Editing a minibinder against 4-hydroxybenzoyl-CoA thioesterase

The target is a bacterial 4-hydroxybenzoyl-CoA thioesterase, and the binder is a helical miniprotein of 68 residues.

Target sequence: MTETVLPAGKLTLANSPWRGEVELQIQFYDLDPMEIVWHGRYVEYMEAARCALLDGIGYNYPAMKQSGYGWPVIDLHLRYAAPARFGQRIRVKAAIVEWENRLRIDYLISDAASGARLTRASTVQVAVQMNNHEMCFVSPPVLWHKLGLTPPAP

Starting binder: MDPYYEWYLEQVLKFMRSNFKRFGDSLEEQAIRQLRETAEENPNATEEDFEEAERRVRELMEELRREQ

Backbone model:
């Protein structure tokens, strides 16, 4: 073995076998004039969690480059429900929920102490061949293998 | 159609549906080029398989253009 076993139905943040997380301390310099985390900081928090996830499958950015593919983010969505403030610790969870023809990652940002949900997000990346800059309409085999899956083959 | 080639085509069509609003008309020729290359590399895919795949890509593009 060990091929990855997928849950029945659609993958979610809760049931995906490919998850990562980080816990971060909100810094004073993260704040905007309203004394809450400036909305743009969340992209950096998401990237930290995404890197933890990608490290877990052995396919973080240096490995992606070595494989000959770039993985630009082409969509980013955030939905802010409650603010984060100086002195707060947050937990950022990331999970792969789609991989076949794009890499979709869902995120949840929560208060680390209480578990209260603060922000939900998602990103979509597509593979681009570095040598000719063409988008891959099907995720390259290297991603499937890093996920513990076997892509269909001739 | 060869089963692998058919699976590949279905992934291409899914990509096109998901990304037409972002990339528009540029998707058509990129998809056809990748389908041709995949057919040439697959000893079990026939020229008829590629011709059918091309028809399906062009039909989907017409559908997507109408929805805009």
């Amino acid at each position: 073995m060990t091929e990855t076993v997928l849950p029945a139905g659609k993958l979610t943040l809760a049931n995906s076998p490919w998850r990562g997380e980080v816990e971060l301390q909100i810094q004073f310099y993260d704040l905007d004039p309203m004394e809450i985390v400036w909305h743009g900081r969340y992209v950096e928090y998401m990237e930290a969690a995404r890197c933890a996830l990608l490290d877990g499958i052995g396919y973080n950015y240096p490995a992606m480059k070595q494989s000959g593919y770039g993985w630009p983010v082409i969509d980013l969505h955030l939905r802010y429900a409650a603010p984060a403030r100086f002195g707060q610790r947050i937990r950022v969870k990331a999970a792969i929920v789609e991989w076949e023809n794009r890499l979709r990652i869902d995120y949840l940002i929560s208060d680390a102490a209480s578990g209260a949900r603060l922000t939900r997000a998602s990103t979509v990346q597509v593979a681009v061949q570095m040598n000719n800059h063409e988008m891959c309409f099907v995720s390259p085999p290297v991603l499937w293998h890093k996920l513990g899956l076997t892509p269909p083959a001739p | 159609m060869d089963p692998y080639y058919e699976w590949y085509l279905e992934q291409v069509l899914k990509f096109m549906r998901s990304n037409f609003k972002r990339f528009g008309d540029s998707l058509e020729e990129q998809a056809i080029r990748q389908l041709r290359e995949t057919a040439e590399e697959n000893p079990n895919a026939t020229e008829e398989d590629f011709e059918e795949a091309e028809r399906r890509v062009r039909e989907l593009m017409e559908e997507l253009r109408r929805e805009q």

The site is mostly loops, covering target residues Glu100 to Arg102, Val126, Glu134 to Val138 and Pro152 to Pro154. Strands add Ile74, Glu98 and Val124, and a helix adds Trp144. The binder faces this surface with its first two helices. All the structures here are computed, and every verdict on binding comes from a prediction about the interface, with nothing measured. Each step is made on, and compared with, the best design so far, called the current lead.

Step 1. The first edit is arginine 22 to alanine, in the binder's first helix. Arg22 rests on target Ile74, hydrogen bonds to its backbone and forms a salt bridge with target Asp75. Predicted affinity is about the same, and the starting design remains the current lead. Ala22 only grazes Ile74, while binder Phe23 picks up contact with it. The arginine's polar bonds seem to be worth little overall, perhaps because water competes for them.

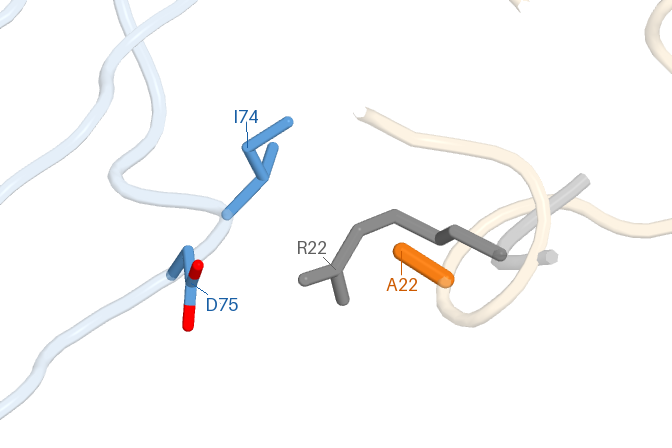
Arginine 22 to alanine beside Ile74 and Asp75, with the old side chain in gray, the new one in orange and target residues in blue. Each close-up shows one of several predicted models, with close polar atoms joined by dashes; the text counts only contacts that most of the models share.

Step 2. Asparagine 19 to glutamate changes a first-helix residue that only brushes target Ile74. The variant is predicted to bind better and becomes the current lead. Glu19 forms a salt bridge with target Arg102, and binder Phe23 settles against Ile74. The charge pair may contribute, but glutamate also suits a helix better than asparagine does, and this step cannot separate those effects.

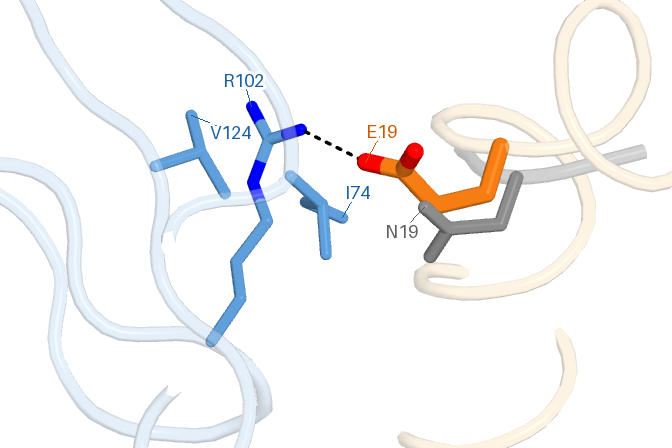
Asparagine 19 to glutamate, with target Ile74, Arg102 and Val124.

Step 3. Arginine 22 to histidine replaces the side chain that lies across target Ile74 and Asp75 and bonds to both. The modelled interaction hardly changes, so Arg22 stays. His22 has only slight contact with Ile74 and no salt bridge. As with alanine, the arginine's bonds appear dispensable.

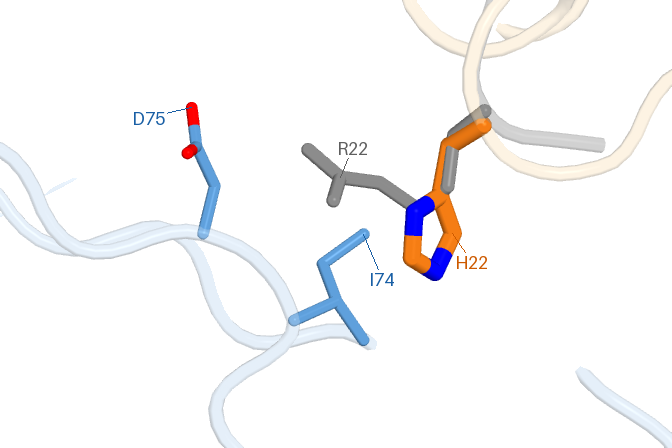
Arginine 22 to histidine, with target Ile74 and Asp75.

Step 4. Three edits come together: tyrosine 4 to lysine, tryptophan 7 to tyrosine and glutamine 34 to glycine. In the first helix, Tyr4 covers target Pro152, Ala153 and Pro154, and Trp7 sits against Val138, Trp144 and Pro152. In the second, Gln34 lies on target Phe137 and hydrogen bonds to the backbone of Met135 and Phe137. Predicted affinity decreases sharply, and the set is dropped. Lys4 touches only Ala153, Tyr7 keeps Pro152 and hydrogen bonds to target Glu100, and Gly34 makes no lasting contact. The loss of so much nonpolar packing is a likely cause, though no single edit can be blamed.

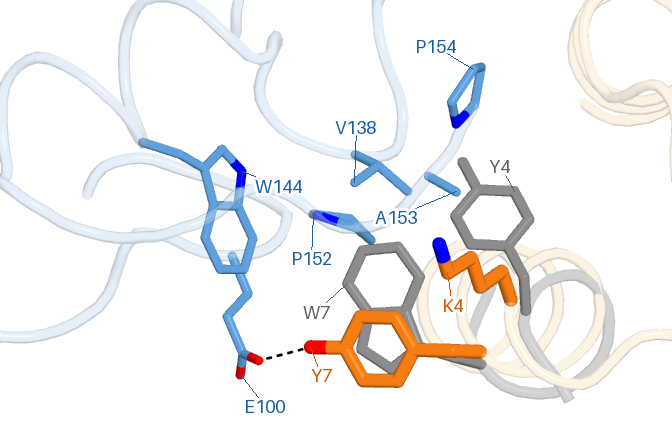
Tryptophan 7 to tyrosine and tyrosine 4 to lysine, with target Glu100, Val138, Trp144 and Pro152 to Pro154.

Step 5. Glutamine 34 to tryptophan alters the residue that bonds to the target's loop backbone at Met135 and Phe137. This is expected to hurt badly, and Gln34 is retained. The prediction cannot place the variant on the target reliably, so there are no new contacts to interpret. One plausible reading is that the large indole ring has no room so close to the loop.

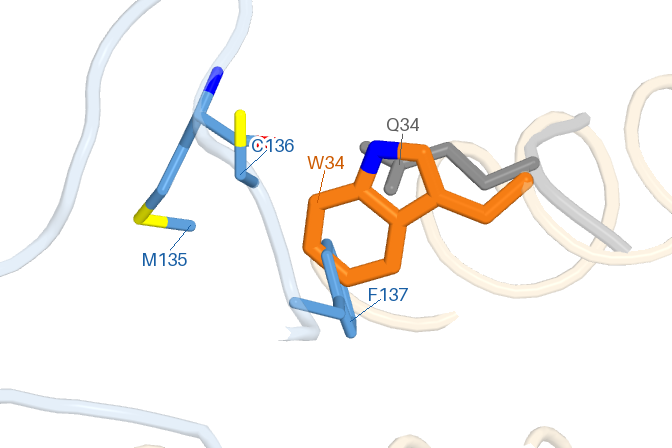
Glutamine 34 to tryptophan, laid onto the earlier design's pose beside target Met135, Cys136 and Phe137.

Step 6. Also in the second helix, arginine 33 to serine changes a residue that forms a salt bridge with target Glu134. The modelled interaction gets weaker, and the edit is discarded. Ser33 has no consistent partner on the target. Being short and neutral, it presumably cannot replace a long positive side chain that reaches the glutamate.

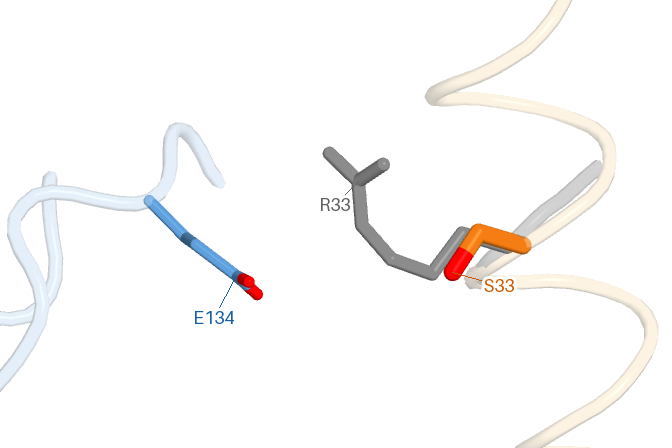
Arginine 33 to serine, with target Glu134.

Step 7. Glutamate 19 to isoleucine puts a branched hydrocarbon in place of the binder's partner for target Arg102. The design is predicted to bind worse, so Glu19 stays. Ile19 packs against target Ile74 and Met135, but binder Phe23 loses Ile74. The hydrogen bonds shift too: binder Gln30 gains one to the Met135 backbone, and Gln34 trades the Phe137 backbone for Glu134. Beyond removing the salt bridge, isoleucine may be disturbing how its neighbours fit.

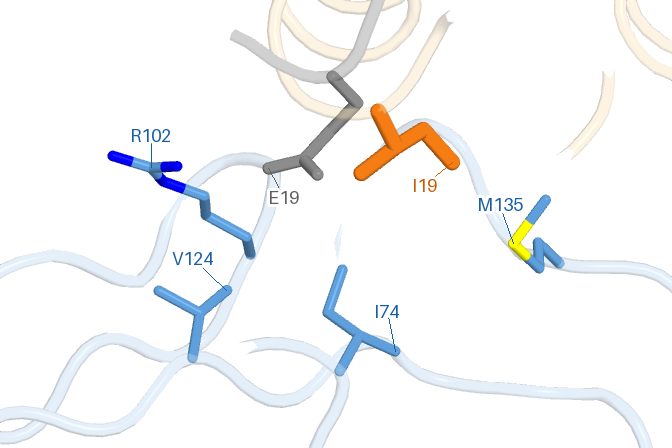
Glutamate 19 to isoleucine, with target Ile74, Arg102, Val124 and Met135.

Step 8. The edit is phenylalanine 23 to asparagine, in the first helix, where the ring rests on target Ile74 and Met135. Predicted affinity decreases, and the current lead keeps Phe23. Asn23 makes no steady contact, and binder Gln34 loses its bond to the Phe137 backbone. A small polar amide is probably a poor cover for this hydrophobic patch.

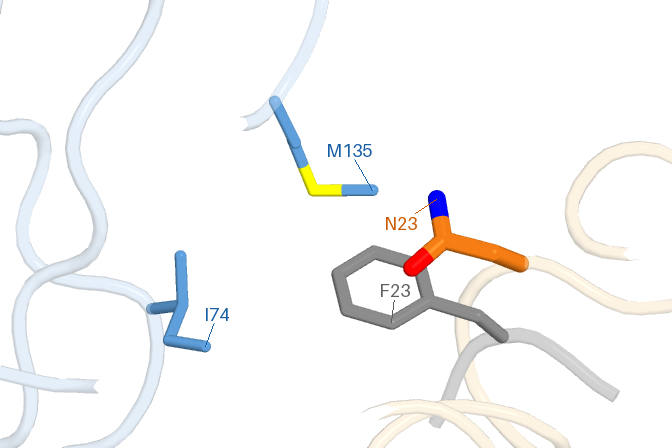
Phenylalanine 23 to asparagine, with target Ile74 and Met135.

Step 9. Tryptophan 7 to alanine trims away the ring that sits among target Val138, Trp144 and Pro152. The modelled interaction gets much weaker, and the edit is not kept. Ala7 just grazes Pro152, and a new hydrogen bond from binder Gln11 to target Glu100 does not make up the difference. Since this edit stands alone, it points to Trp7 as an anchor, probably through the broad nonpolar surface it buries.

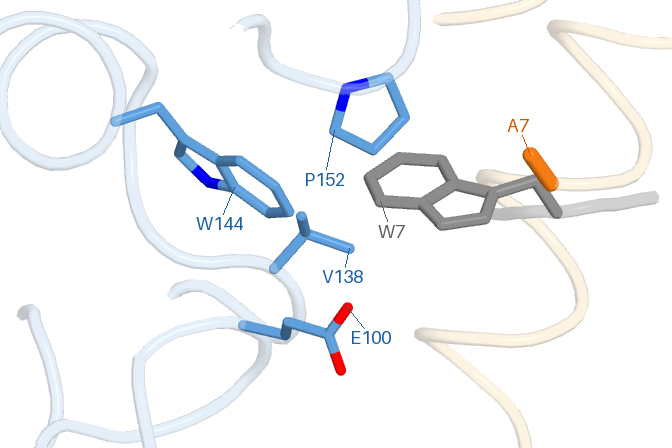
Tryptophan 7 to alanine, with target Glu100, Val138, Trp144 and Pro152.

Step 10. Alanine 31 to glycine removes a second-helix methyl group that touches target Phe137. The edit is expected to help, and it joins Glu19 in the current lead. Gly31 has only faint contact with Phe137 and nothing new forms, so the contacts do not explain the gain. Glycine usually destabilizes a helix, but here it might relieve crowding around the target's ring.

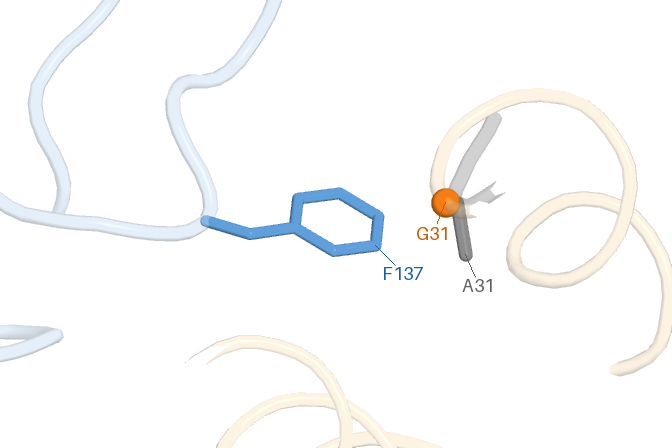
Alanine 31 to glycine, with target Phe137.

Step 11. This step combines tyrosine 4 to glutamate, glutamate 19 to valine and arginine 22 to isoleucine. The old residues meet the target at Pro152 to Pro154, at Arg102, and at Ile74 and Asp75, respectively. Together the edits are expected to hurt, and none is carried forward. Glu4 only skims Ala153 and Pro154, Val19 skims Ile74, and Ile22 lies against Ile74 and Asp75 without polar bonds. Binder Asn42, in a loop, gains a hydrogen bond to the Pro154 backbone. Thinner packing at position 4 or another branched residue at 19 could be responsible, but their shares are unknown.

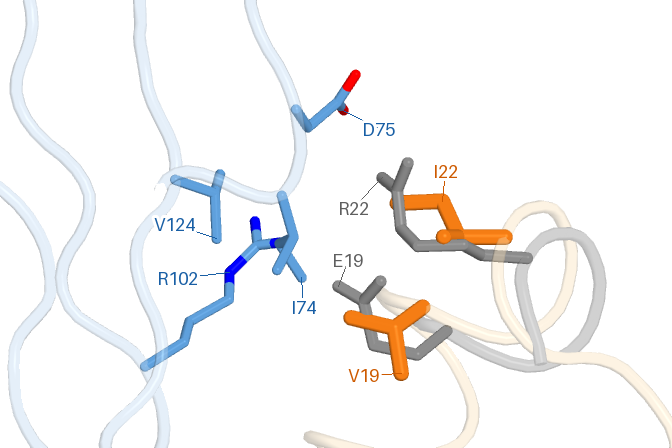
Arginine 22 to isoleucine and glutamate 19 to valine, with target Ile74, Asp75, Arg102 and Val124.

Step 12. Arginine 22 to leucine returns to the residue bonded to target Asp75 and the Ile74 backbone. Predicted affinity increases, and Leu22 enters the current lead. It packs against Ile74 alone, while binder Asn42 loses touch with target Pro154. Alanine and histidine hardly reached Ile74 and made no difference, so the likely benefit is a helix-friendly hydrocarbon long enough to rest on it.

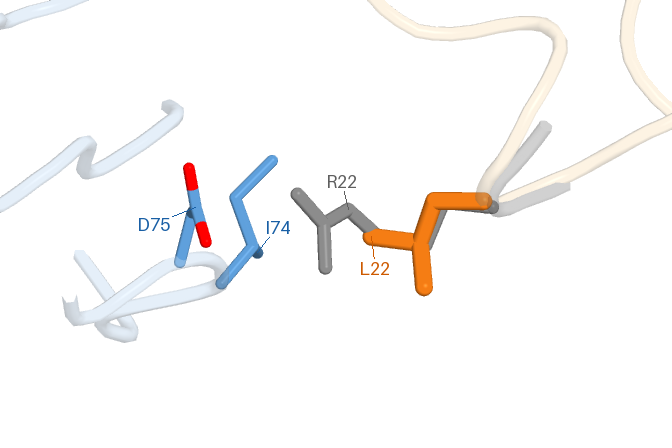
Arginine 22 to leucine, with target Ile74 and Asp75.

Step 13. Glutamine 11 to tyrosine changes a first-helix residue that touches target Glu100 and Val138 and hydrogen bonds to Asn101. The variant is predicted to bind worse and is set aside. Tyr11 lies on Glu100 and hydrogen bonds to it, but its link to Asn101 is now through backbone. The Val138 contact is gone, and binder Lys14 comes off Asn101. The slimmer, flexible glutamine probably fits between these loops better than a rigid ring.

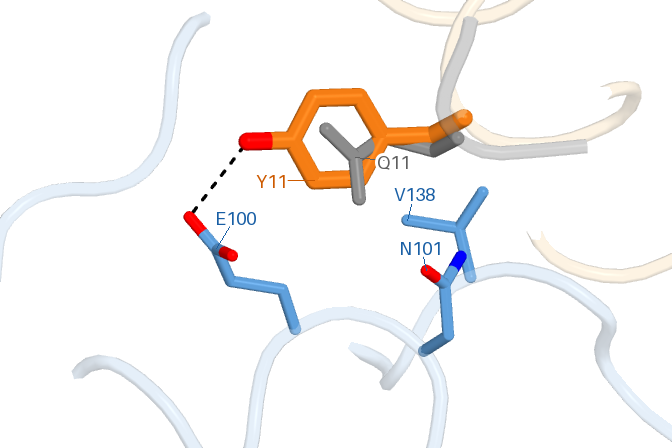
Glutamine 11 to tyrosine, with target Glu100, Asn101 and Val138.

Step 14. Next is glutamate 19 to alanine. In the current lead, Glu19 touches target Ile74 as well as pairing with Arg102. Predicted affinity is essentially unchanged, and Glu19 remains. Ala19 has no stable contact, binder Lys14 loses target Glu100 and Asn101, and Asn42 regains Pro154. So the salt bridge is not essential in this background. Glutamate and alanine both favor helices more than asparagine or isoleucine do, which may better account for the pattern at this position.

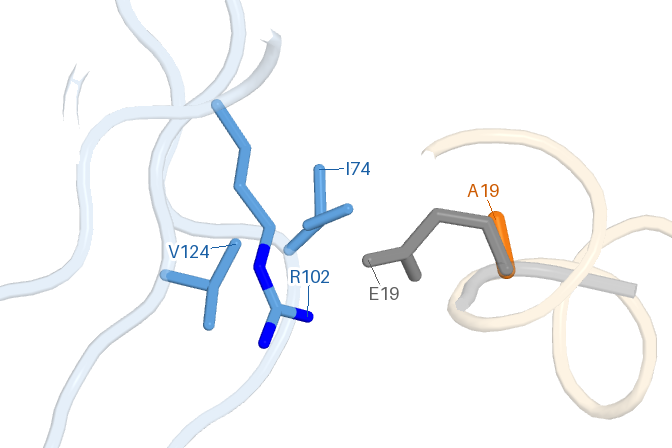
Glutamate 19 to alanine, with target Ile74, Arg102 and Val124.

Step 15. The edits are lysine 14 to arginine and serine 18 to tyrosine in the first helix, plus glutamate 37 to arginine in the second. Lys14 pairs with target Glu100 and touches Asn101, Ser18 just reaches Arg102, and Glu37 sits near the like-charged Glu134. The modelled interaction gets stronger, and all three pass into the current lead. Arg14 keeps the salt bridge and hydrogen bonds to Asn101, Tyr18 lies against Asn101 and Arg102, and Arg37 forms a salt bridge with Glu134. Binder Gln11 also gains a backbone hydrogen bond with Asn101. Fuller coverage of that loop and a repulsion turned into an attraction are both reasonable explanations, but the credit belongs to the group.

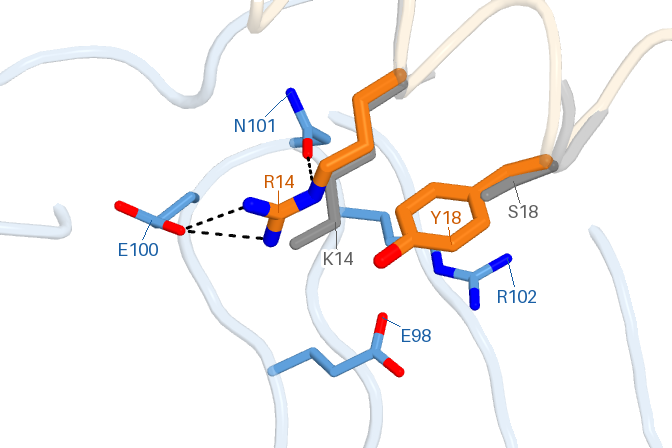
Lysine 14 to arginine and serine 18 to tyrosine, with target Glu98, Glu100, Asn101 and Arg102.

Step 16. Tyrosine 8 to lysine, tyrosine 18 to arginine and glutamine 34 to isoleucine are tried together. Tyr8, in the first helix, rests on target Val138, and Tyr18 on Asn101 and Arg102. Gln34 touches Phe137 and bonds to its loop's backbone. The design is predicted to bind about as well as the current lead, which stands. Lys8 still touches Val138, and Arg18 pairs with target Glu98 but sits close to the positive Arg102. Ile34 keeps the Phe137 packing without the hydrogen bonds. Gains and losses may cancel, or those bonds may matter less than simply fitting beside Phe137.

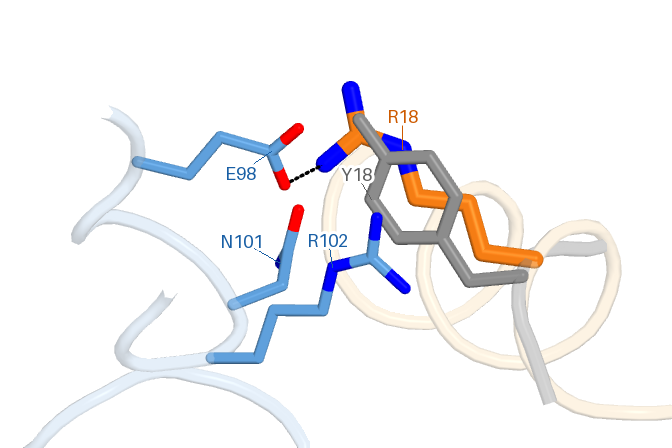
Tyrosine 18 to arginine, with target Glu98, Asn101 and Arg102.

Step 17. Three first-helix edits are combined: valine 12 to isoleucine, phenylalanine 15 to leucine and glutamate 19 to proline. Val12 touches target Phe137, Phe15 spans Asn101, Val126, Met135 and Phe137, and Glu19 pairs with Arg102. Predicted affinity decreases steeply, and the set is rejected. Ile12 keeps Phe137, Leu15 gives up Val126 and Met135 while gaining Arg102, and Pro19 holds no contact. Binder Phe20 now meets Ile74, Val126 and Met135, while Gln11, Arg14 and Tyr18 each lose an interaction with Asn101. This suggests a helix distorted by proline, although the smaller side chain at 15 could also be costly.

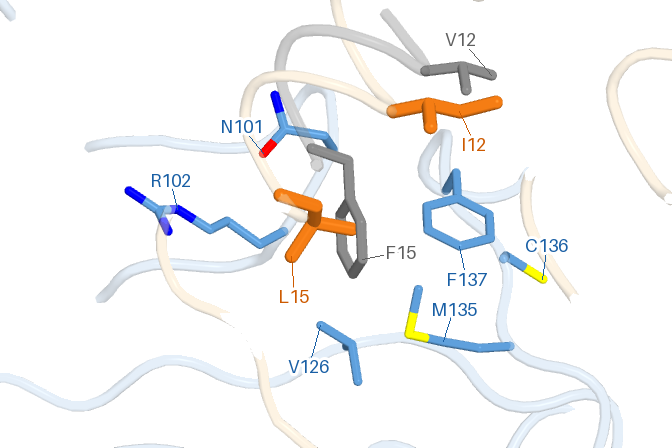
Phenylalanine 15 to leucine and valine 12 to isoleucine, with target Asn101, Arg102, Val126 and Met135 to Phe137.

Step 18. Tyrosine 8 to phenylalanine takes the hydroxyl off a ring that rests on target Val138. The modelled interaction is about as strong as before, so Tyr8 is kept. Phe8 makes the same contact, which suggests that the hydroxyl adds little.

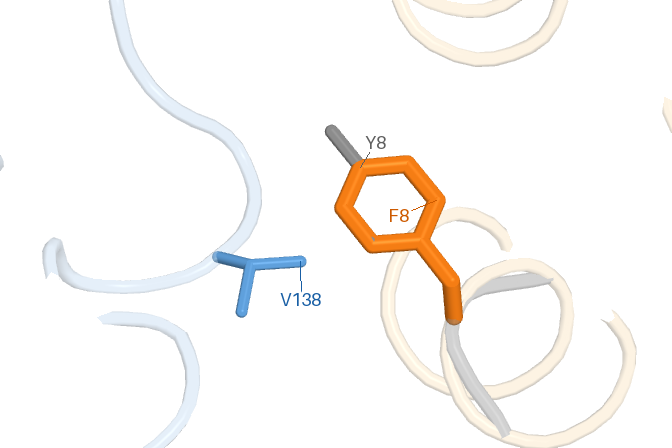
Tyrosine 8 to phenylalanine, with target Val138.

Step 19. Phenylalanine 23 to isoleucine swaps the ring on target Ile74 and Met135 for an aliphatic side chain. The edit is expected neither to help nor to hurt appreciably, and Phe23 stays. Ile23 holds on to Met135 but not Ile74, and binder Gln34 loses its bond to the Phe137 backbone. That bond also disappeared with asparagine here, so the decline in step 8 more likely came from losing hydrophobic contact.

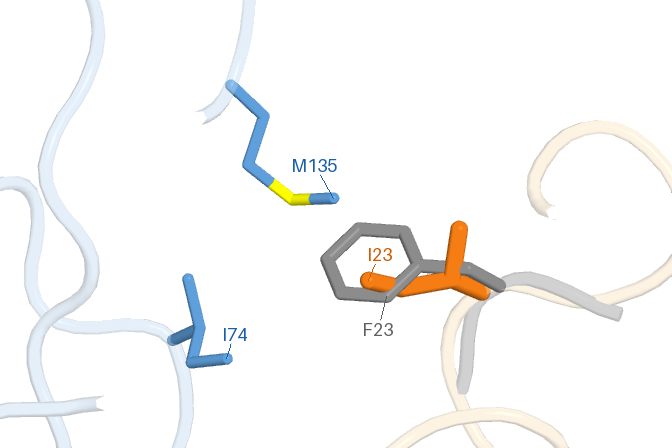
Phenylalanine 23 to isoleucine, with target Ile74 and Met135.

The best design overall is the one from step 15. It carries Arg14, Tyr18, Glu19, Leu22, Gly31 and Arg37, has a confidently modelled interface, and is predicted to bind far better than the starting design.

Final binder: MDPYYEWYLEQVLRFMRYEFKLFGDSLEEQGIRQLRRTAEENPNATEEDFEEAERRVRELMEELRREQ

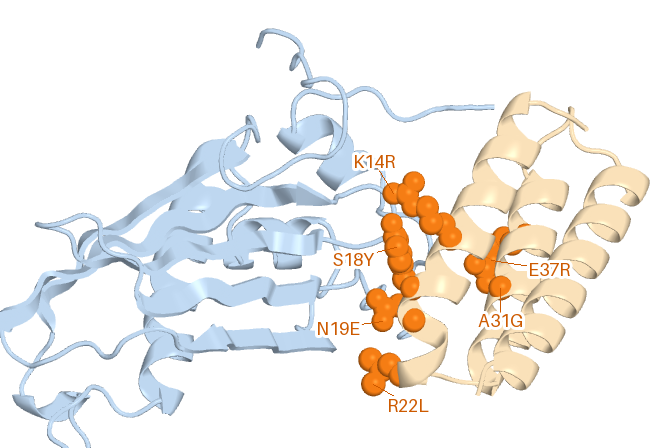
The whole final complex, with the target in pale blue, the binder in pale orange and the side chains that differ from the start as orange spheres.

For this target, the predictions favor nonpolar packing on several patches. Binder position 7 wants a large ring such as tryptophan against target Val138, Trp144 and Pro152. Target Phe137 is surrounded by binder Val12, Phe15, Met16, Leu27, Gln30 and Gln34, with glycine preferred over alanine at 31. Near target Ile74 and Met135, leucine does best at 22, and either phenylalanine or isoleucine serves at 23. Tyr4 and Phe15 are sensible to keep, though they were only changed alongside other residues. Position 8 appears tolerant.

On the polar side, the predictions favor arginine at 33 facing target Glu134 and glutamine at 11 beside Asn101. Arg14, Tyr18 and Arg37 are favored as a set. Position 19 does well with glutamate or alanine, and salt bridges to target Asp75 and Arg102 appear optional.

The predictions argue against shrinking Trp7 or Arg33, and against tryptophan at 34, tyrosine at 11, asparagine at 23 and isoleucine at 19. Proline within the first helix also looks risky, although it was never tried alone.